User: The target is an endonuclease from Gordonia: MAPSLFDNVIKWIRAGYPEGIPASDYPPLLALLTPLLSESEITDVVLGLALEHGTDTPATPERIRDAIHAVTEQSPSEDAIRQVSARLAAAGWPLTDHVKVSE

The starting antibody Fv, numbered sequentially along each chain, is: VH: EVQLVESGGGLVQPGGSLRLSCAASGFTIRLSYMNWVRQAPGKGLEWVGQIRIKSSDYTTHYAESVKGRFTISRDDSKNSLYLQMNSLKTEDTAVYYCARVNRFYSSSIDYWGQGTTVTVSS VL: DIVMTQTPLSLSVTPGQPASISCKSSQSLVDSVGTTELNWVLQKPGQSPQRLIYEVSNRDSGVPDRFSGSGSGTDFTLKISRVEAEDVGVYYCMQDKDDITFGQGTKLEIK

The two are predicted to dock like this:
């Protein structure tokens, strides 16, 4: 049974963010995921990862979905995207090559 | 509290059919790969099959011993998993467990139900 | 199918003494992203299975630190540094790199 792209994306994000994803990194992360995953898959990535970490400010799935929508309307800087891409690449995800091919 | 409760087990003759259900509570199964695992009396654990999520078109995978006879399905709106068992054989006698794969923390089975017993006997 | 082979199949241990269980897989359990998909499961008498260790060495929540997992590739070990009466049951190694398969189980008993 071959791993899905979705499952590999989850593993790479967890490898790049073992302590969780800081709020400032969500817009560039979502920009990197948009050419790879559907909107519903991106929502599931964020929702599943946020629920699993259960941090200092636990959020309901509805609040997380609302925050994702607000974030996806942002236009992150090229520098922010490059920094997140480099972090994921250091964790083993060849995101830069994949993104270039997918665009 | 995470809870998985299997039901629908019972006594059935060889060649017969049964449908098992698993009701989940304390989490939504929508984000989880769901599994059936069985244990014959006095034997070890044997994986039966897995059903994935909506974004993977609910793809299913089965152990060779049950392929073509068993069908896994799920209803995310009812937070439930099902196992349809057809053409049952005596070697299908086992306790059947519903099991959740955590895809976000550890990517393995992290929670097991209490089991339901299926006995296939003349 | 990836075949999982456990040794020994049965252990009888004096309380306070260590125990060690070996698990060997027929193929590497390292997946395409570098994660090793080896887990340990305990089934206590009359209970459902419960996960002890995931990804070789990570203890699940509530699992005592006397349990430790190690290994790489195809060779894995579960160690209990000091066996207690509550540790009795059947221990399974389990892979989930390609479908799911279990070892035969190792029954741990108190002498």
């Amino acid at each position: 049974m071959a791993p899905s792209l979705f499952d590999n994306v989850i593993k790479w994000i967890r490898a790049g963010y073992p302590e969780g994803i800081p709020a400032s990194d969500y817009p560039p992360l979502l920009a990197l995921l948009t050419p790879l995953l559907s909107e519903s898959e991106i929502t599931d990535v964020v929702l599943g990862l946020a629920l699993e970490h259960g941090t200092d400010t636990p959020a309901t799935p509805e609040r997380i979905r609302d925050a994702i929508h607000a974030v996806t309307e942002q236009s992150p800087s090229e520098d922010a995207i490059r920094q997140v891409s480099a972090r994921l690449a250091a964790a083993g995800w060849p995101l830069t090559d994949h993104v270039k091919v997918s665009e | 509290e995470v809870q998985l409760v299997e039901s629908g087990g019972g006594l059935v003759q060889p060649g017969g059919s049964l449908r098992l259900s698993c009701a989940a509570s304390g989490f939504t199964i929508r984000l989880s790969y769901m599994n059936w695992v069985r244990q014959a009396p006095g034997k070890g654990l044997e994986w039966v099959g897995q059903i994935r999520i909506k974004s993977s078109d609910y793809t299913t995978h089965y152990a060779e011993s049950v392929k073509g006879r068993f069908t896994i399905s799920r209803d995310d709106s009812k937070n439930s998993l099902y196992l349809q068992m057809n053409s049952l054989k005596t070697e299908d006698t086992a306790v059947y467990y519903c099991a959740r794969v955590n895809r976000f923390y550890s990517s393995s089975i992290d929670y097991w139900g209490q089991g339901t017993t299926v006995t296939v006997s003349s | 199918d990836i075949v999982m082979t456990q040794t020994p199949l049965s252990l009888s241990v004096t309380p306070g003494q260590p125990a060690s269980i070996s698990c060997k897989s027929s193929q590497s359990l390292v997946d395409s992203v570098g994660t090793t998909e080896l887990n340990w499961v305990l089934q206590k008498p009359g209970q459902s299975p419960q996960r002890l260790i995931y990804e070789v060495s990570n203890r699940d929540s509530g699992v005592p630190d006397r349990f430790s997992g190690s290994g790489s590739g195809t060779d894995f070990t579960l160690k209990i540094s000091r066996v207690e009466a509550e540790d009795v049951g059947v221990y399974y190694c389990m892979q989930d790199k390609d479908d799911i398969t279990f070892g035969q189980g190792t029954k741990l008993e108190i002498k």

Expert: The structures and binding effects here all come from computation, not measurement.

User: Were the binder to carry Y to K at heavy-chain position 105, how would it fare?

Expert: Likely far better than the start. Y105 rests against target E52; K105 keeps that contact and adds a backbone hydrogen bond to target R14. Its positive charge probably suits the acidic E52. Heavy-chain R52 also gains a salt bridge to target D7. This becomes the parent sequence.

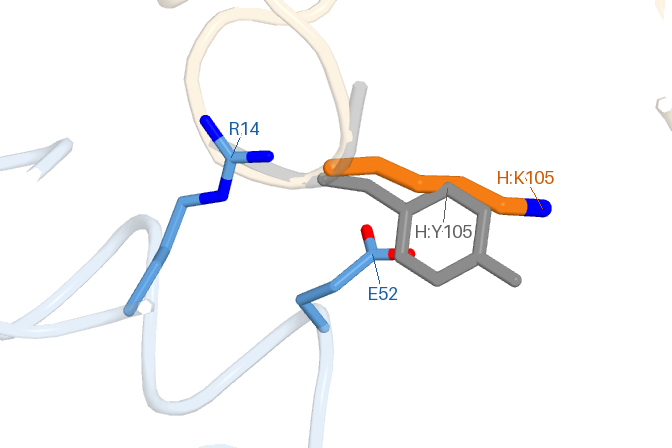
Y to K at heavy-chain position 105, with the old side chain gray, the new orange, and target R14 and E52 blue. The close-ups each come from a single predicted structure, whose polar contacts are dashed; some don't hold up in repeat predictions, and the text doesn't count them.

User: Is binding diminished by K to R at that position?

Expert: No, it is predicted to be undiminished. Arginine keeps the backbone bond to target R14 and forms a salt bridge with E52, without a clear gain. Either positive residue seems to serve, and K105 stays.

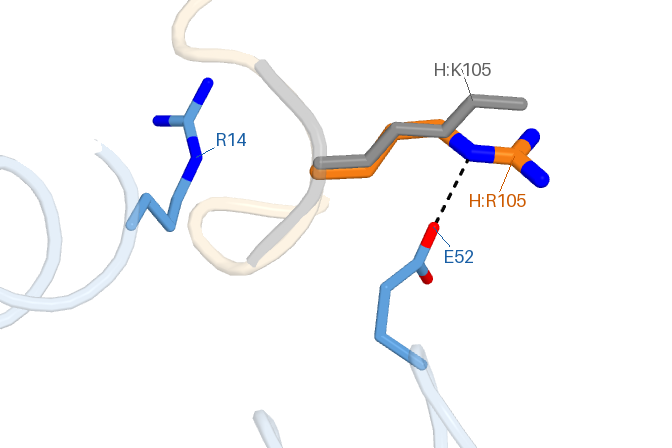
K to R at heavy-chain position 105, with target R14 and E52.

User: Would Y to S at heavy-chain position 33, with K to L at light-chain position 97, be worth keeping?

Expert: No, predicted binding declines. The short serine loses tyrosine's hydrogen bond and packing with target D7, while leucine loses a faint touch on target M1. The D7 loss looks more important, but this trial cannot separate them.

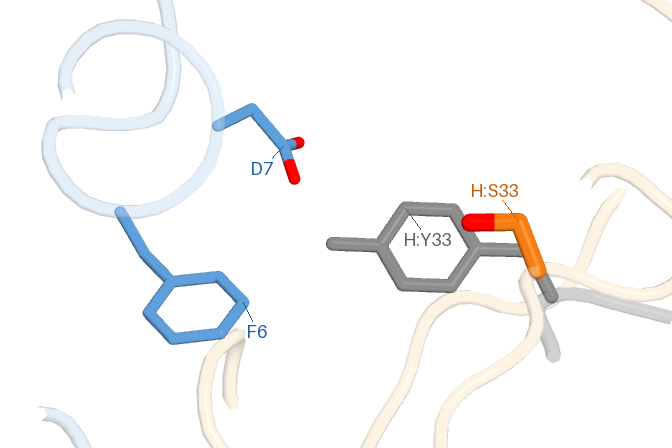
Y to S at heavy-chain position 33, with target F6 and D7.

User: Does D to T at light-chain position 31 give a tighter hold?

Expert: Seemingly not; the modelled grip loosens. Aspartate forms a salt bridge with target K11, which neutral threonine only grazes, suggesting that the charge matters.

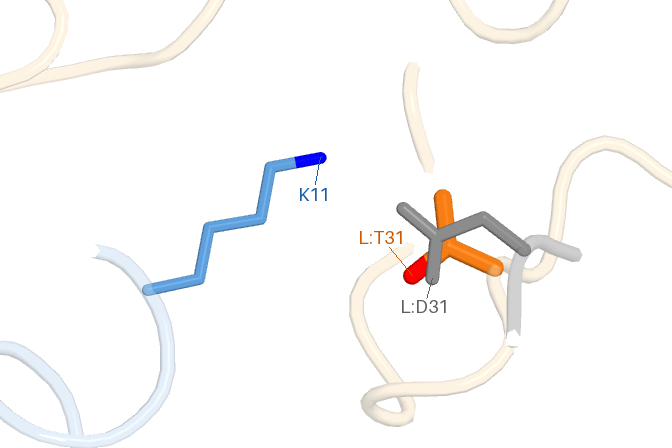
D to T at light-chain position 31, with target K11.

User: Briefly: D to P at light-chain position 99 and binding?

Expert: No appreciable effect is predicted. Proline gives up a hydrogen bond to the backbone of target M1, but heavy-chain W47 and Q50 now meet M1, perhaps compensating. The parent sequence keeps D99.

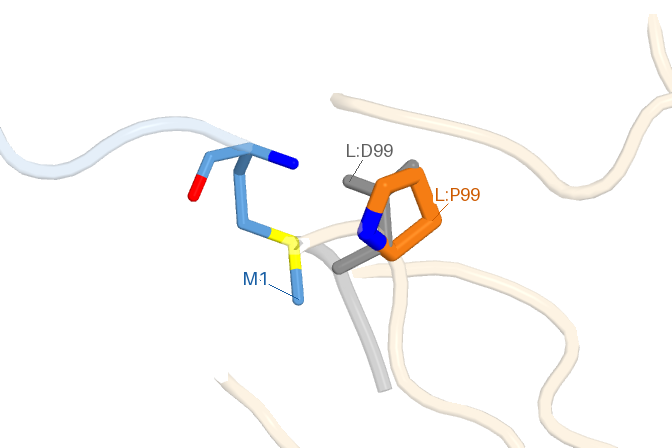
D to P at light-chain position 99, with target M1.

User: How would D to L at that position fare?

Expert: Likely worse than the parent sequence. Leucine trades the same hydrogen bond for packing against target M1, and heavy-chain R52 loses its M1 contact. Since proline does without that bond, its loss alone does not explain the decline.

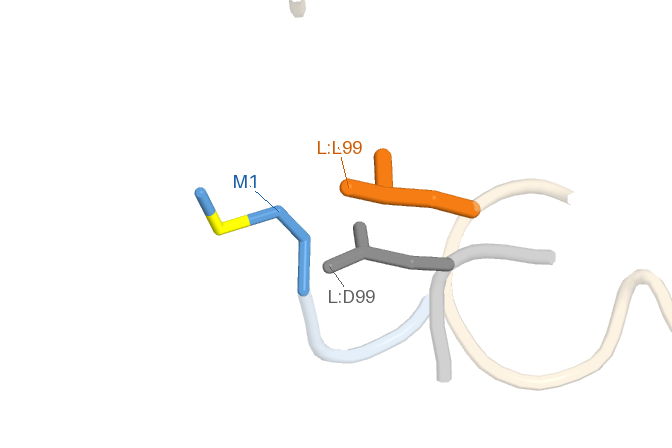
D to L at light-chain position 99, with target M1.

User: Is binding diminished by Y to M at heavy-chain position 33?

Expert: Yes, the prediction is weaker binding. Methionine has neither ring nor hydroxyl and, like serine, finds no stable contact. This single swap supports the idea that tyrosine's hold on target D7 matters.

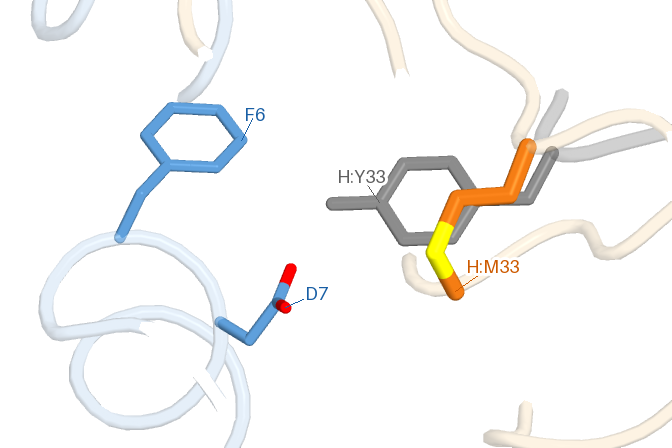
Y to M at heavy-chain position 33, with target F6 and D7.

User: Is S to F at heavy-chain position 107, with T to A at light-chain position 35, worth adopting?

Expert: No, computed binding declines. Serine skims target K11 and R14, whereas phenylalanine presses against D7, I10 and K11. Alanine loses threonine's slight K11 contact. The bridge from heavy-chain R52 to target D7 also disappears, so the bulky ring may unsettle the interface, though neither swap is tested alone.

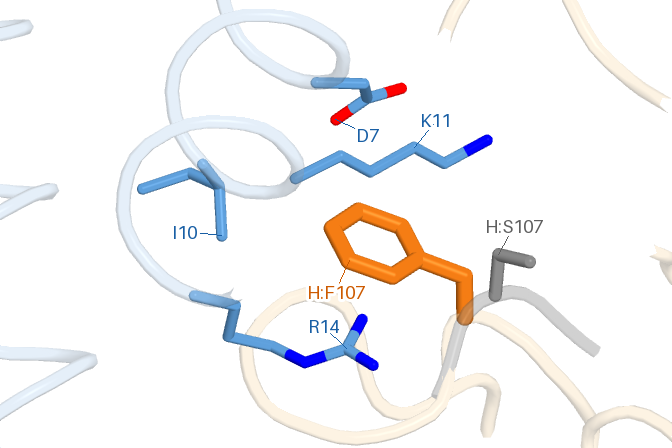
S to F at heavy-chain position 107, with target D7, I10, K11 and R14.

User: Does the binder hold tighter with L to G at heavy-chain position 31 and N to K at heavy-chain position 102?

Expert: Seemingly not; its predicted grip is far looser. In the parent sequence, L31 lies against target D44 and L47, and N102 hydrogen-bonds to target E52. The variant cannot be placed reliably, so its contacts are unknown; losing both supports is one possible cause.

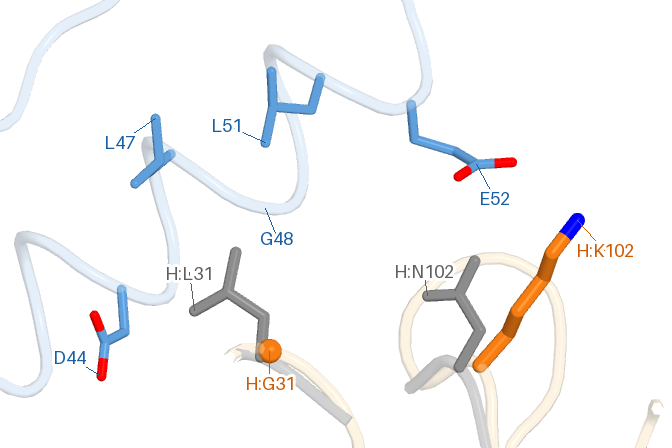
L to G at heavy-chain position 31 and N to K at 102, overlaid on the parent sequence's pose, with target D44, L47, G48, L51 and E52.

User: Briefly: S to A at heavy-chain position 55?

Expert: It impairs predicted binding. Serine sits against target S40 and E41 and hydrogen-bonds to D44. Alanine merely brushes E41, which points to the missing hydroxyl.

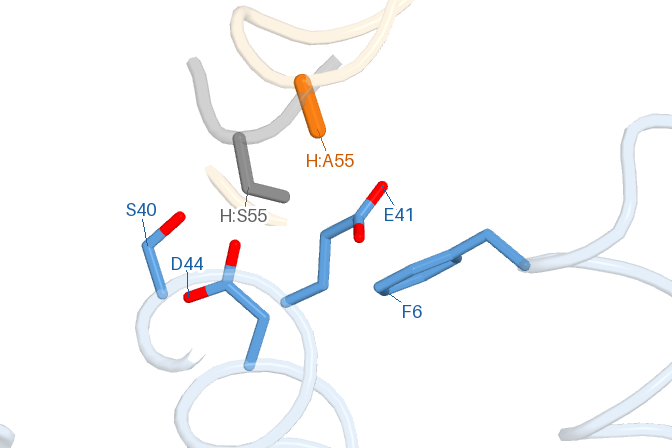
S to A at heavy-chain position 55, with target F6, S40, E41 and D44.

User: How would the binder fare with D to Q at light-chain position 31?

Expert: Likely worse than the parent sequence. Glutamine contacts target P3 instead of pairing with K11, and heavy-chain R52 loses its bridge to target D7. Both neutral replacements fall short, strengthening the case for a negative charge here.

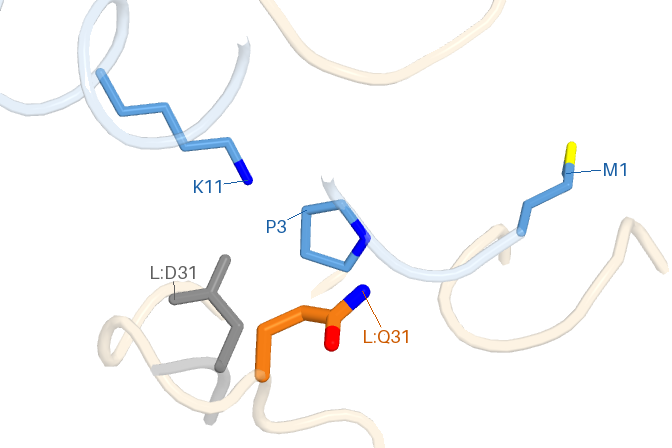
D to Q at light-chain position 31, with target M1, P3 and K11.

User: Is binding diminished by S to N at heavy-chain position 56 with D to V at light-chain position 98?

Expert: No, it is predicted to be enhanced. The larger asparagine settles against target F6, which serine hardly reaches, while valine gives up a hydrogen bond to the backbone of target M1. Better F6 packing may outweigh that loss, but neither swap can be credited alone. Both enter the parent sequence.

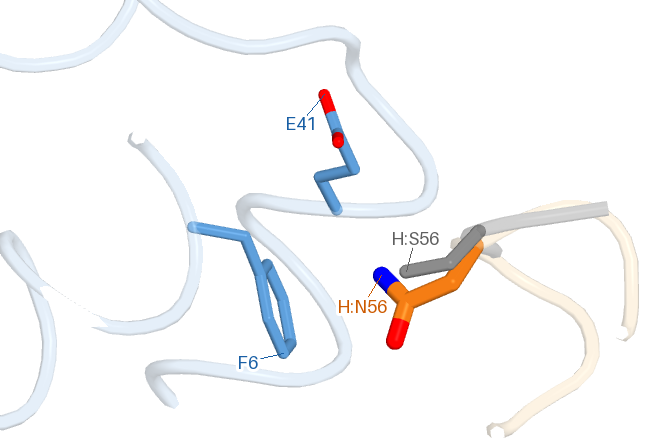
S to N at heavy-chain position 56, with target F6 and E41.

User: Would L to Y at heavy-chain position 31, with Y to K at heavy-chain position 33, be worth keeping?

Expert: No, expected binding falls sharply. Y31 retains leucine's contacts with target D44 and L47 and adds L51, but K33 leaves target D7 for M1. That echoes the other losses at position 33, although Y31 may share the blame.

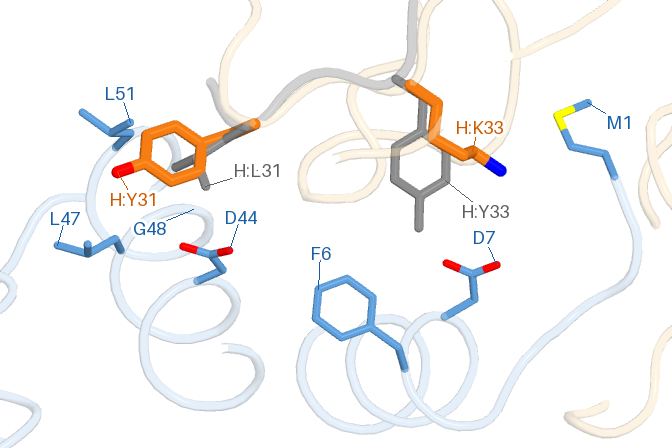
L to Y at heavy-chain position 31 and Y to K at 33, with target M1, F6, D7, D44, L47, G48 and L51.

User: Does R to I at heavy-chain position 103 tighten the hold?

Expert: Seemingly yes, as modelled. Arginine makes a salt bridge with target D7 and a backbone hydrogen bond to R14, but lies near the target's positive K11. Isoleucine instead nestles against target I10. Less repulsion and a hydrophobic contact plausibly outweigh the lost bonds. The parent sequence takes I103.

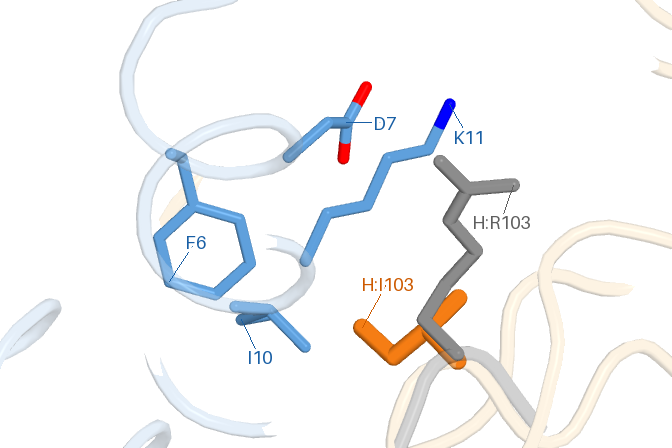
R to I at heavy-chain position 103, with target F6, D7, I10 and K11.

User: Briefly: F to H at heavy-chain position 104?

Expert: It impairs computed binding. Phenylalanine fits among target I10, D44, V45, G48 and L49. Histidine keeps V45 and G48 and hydrogen-bonds to the D44 backbone, but loses I10 and L49. This largely nonpolar patch apparently prefers the more hydrophobic ring.

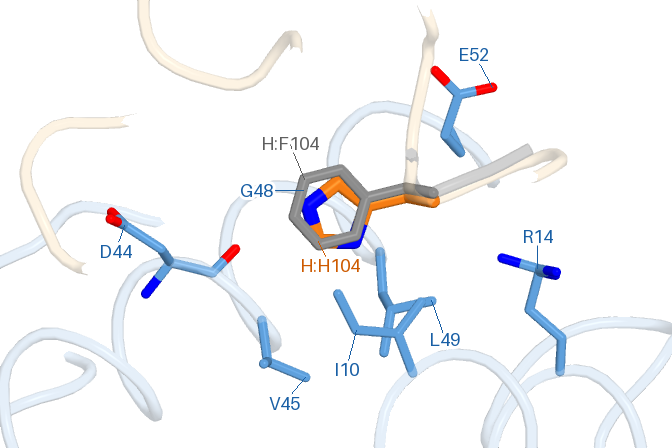
F to H at heavy-chain position 104, with target I10, R14, D44, V45, G48, L49 and E52.

User: Were the binder to carry I to N at heavy-chain position 53, how would it fare?

Expert: Likely worse than the parent sequence. Isoleucine leans on target F6 and D44, while polar asparagine only grazes F6. Heavy-chain L31 loses target L47, and heavy-chain S55 shifts from target S40 and E41 to F6, so isoleucine may also steady its neighbors.

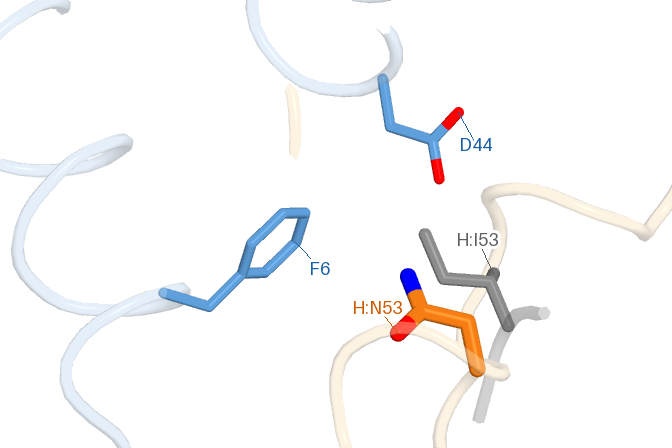
I to N at heavy-chain position 53, with target F6 and D44.

User: Which design ranks best overall?

Expert: The one combining heavy-chain S to N at position 56, R to I at 103 and Y to K at 105 with light-chain D to V at 98. It is predicted to bind far better than the start, with a confidently modelled interface: VH: EVQLVESGGGLVQPGGSLRLSCAASGFTIRLSYMNWVRQAPGKGLEWVGQIRIKSNDYTTHYAESVKGRFTISRDDSKNSLYLQMNSLKTEDTAVYYCARVNIFKSSSIDYWGQGTTVTVSS VL: DIVMTQTPLSLSVTPGQPASISCKSSQSLVDSVGTTELNWVLQKPGQSPQRLIYEVSNRDSGVPDRFSGSGSGTDFTLKISRVEAEDVGVYYCMQDKVDITFGQGTKLEIK

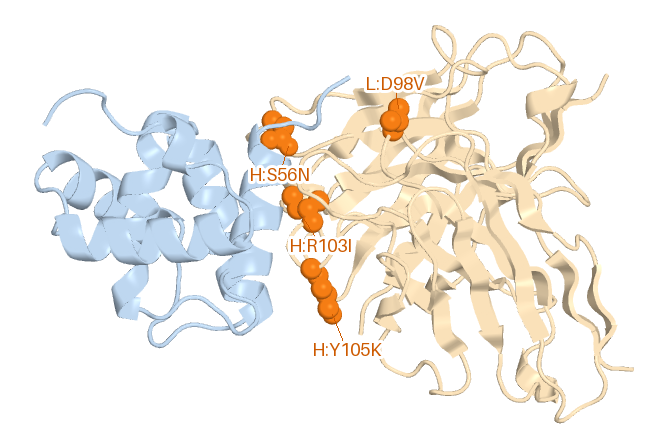
The final complex, with the target pale blue, the binder pale orange and side chains that differ from the start as orange spheres.

User: What does this target want from a binder?

Expert: The predictions favor hydrophobic packing against its helices, supported by polar partners. Heavy-chain I53, I103 and F104 cover target F6, I10 and the patch from D44 to L49. Heavy-chain Y33 and R52 engage target D7, the hydroxyl of heavy-chain S55 meets target D44, and heavy-chain N102 and a positive residue at 105 face target E52. Acidic light-chain residues pair with the target's positive ones: D31 and E37 with K11, and E55 with R14.

They disfavor replacing heavy-chain Y33, removing the hydroxyl at heavy-chain 55, neutralizing light-chain D31, putting polar residues at heavy-chain 53 or 104, and placing a positive charge at heavy-chain 103 beside target K11.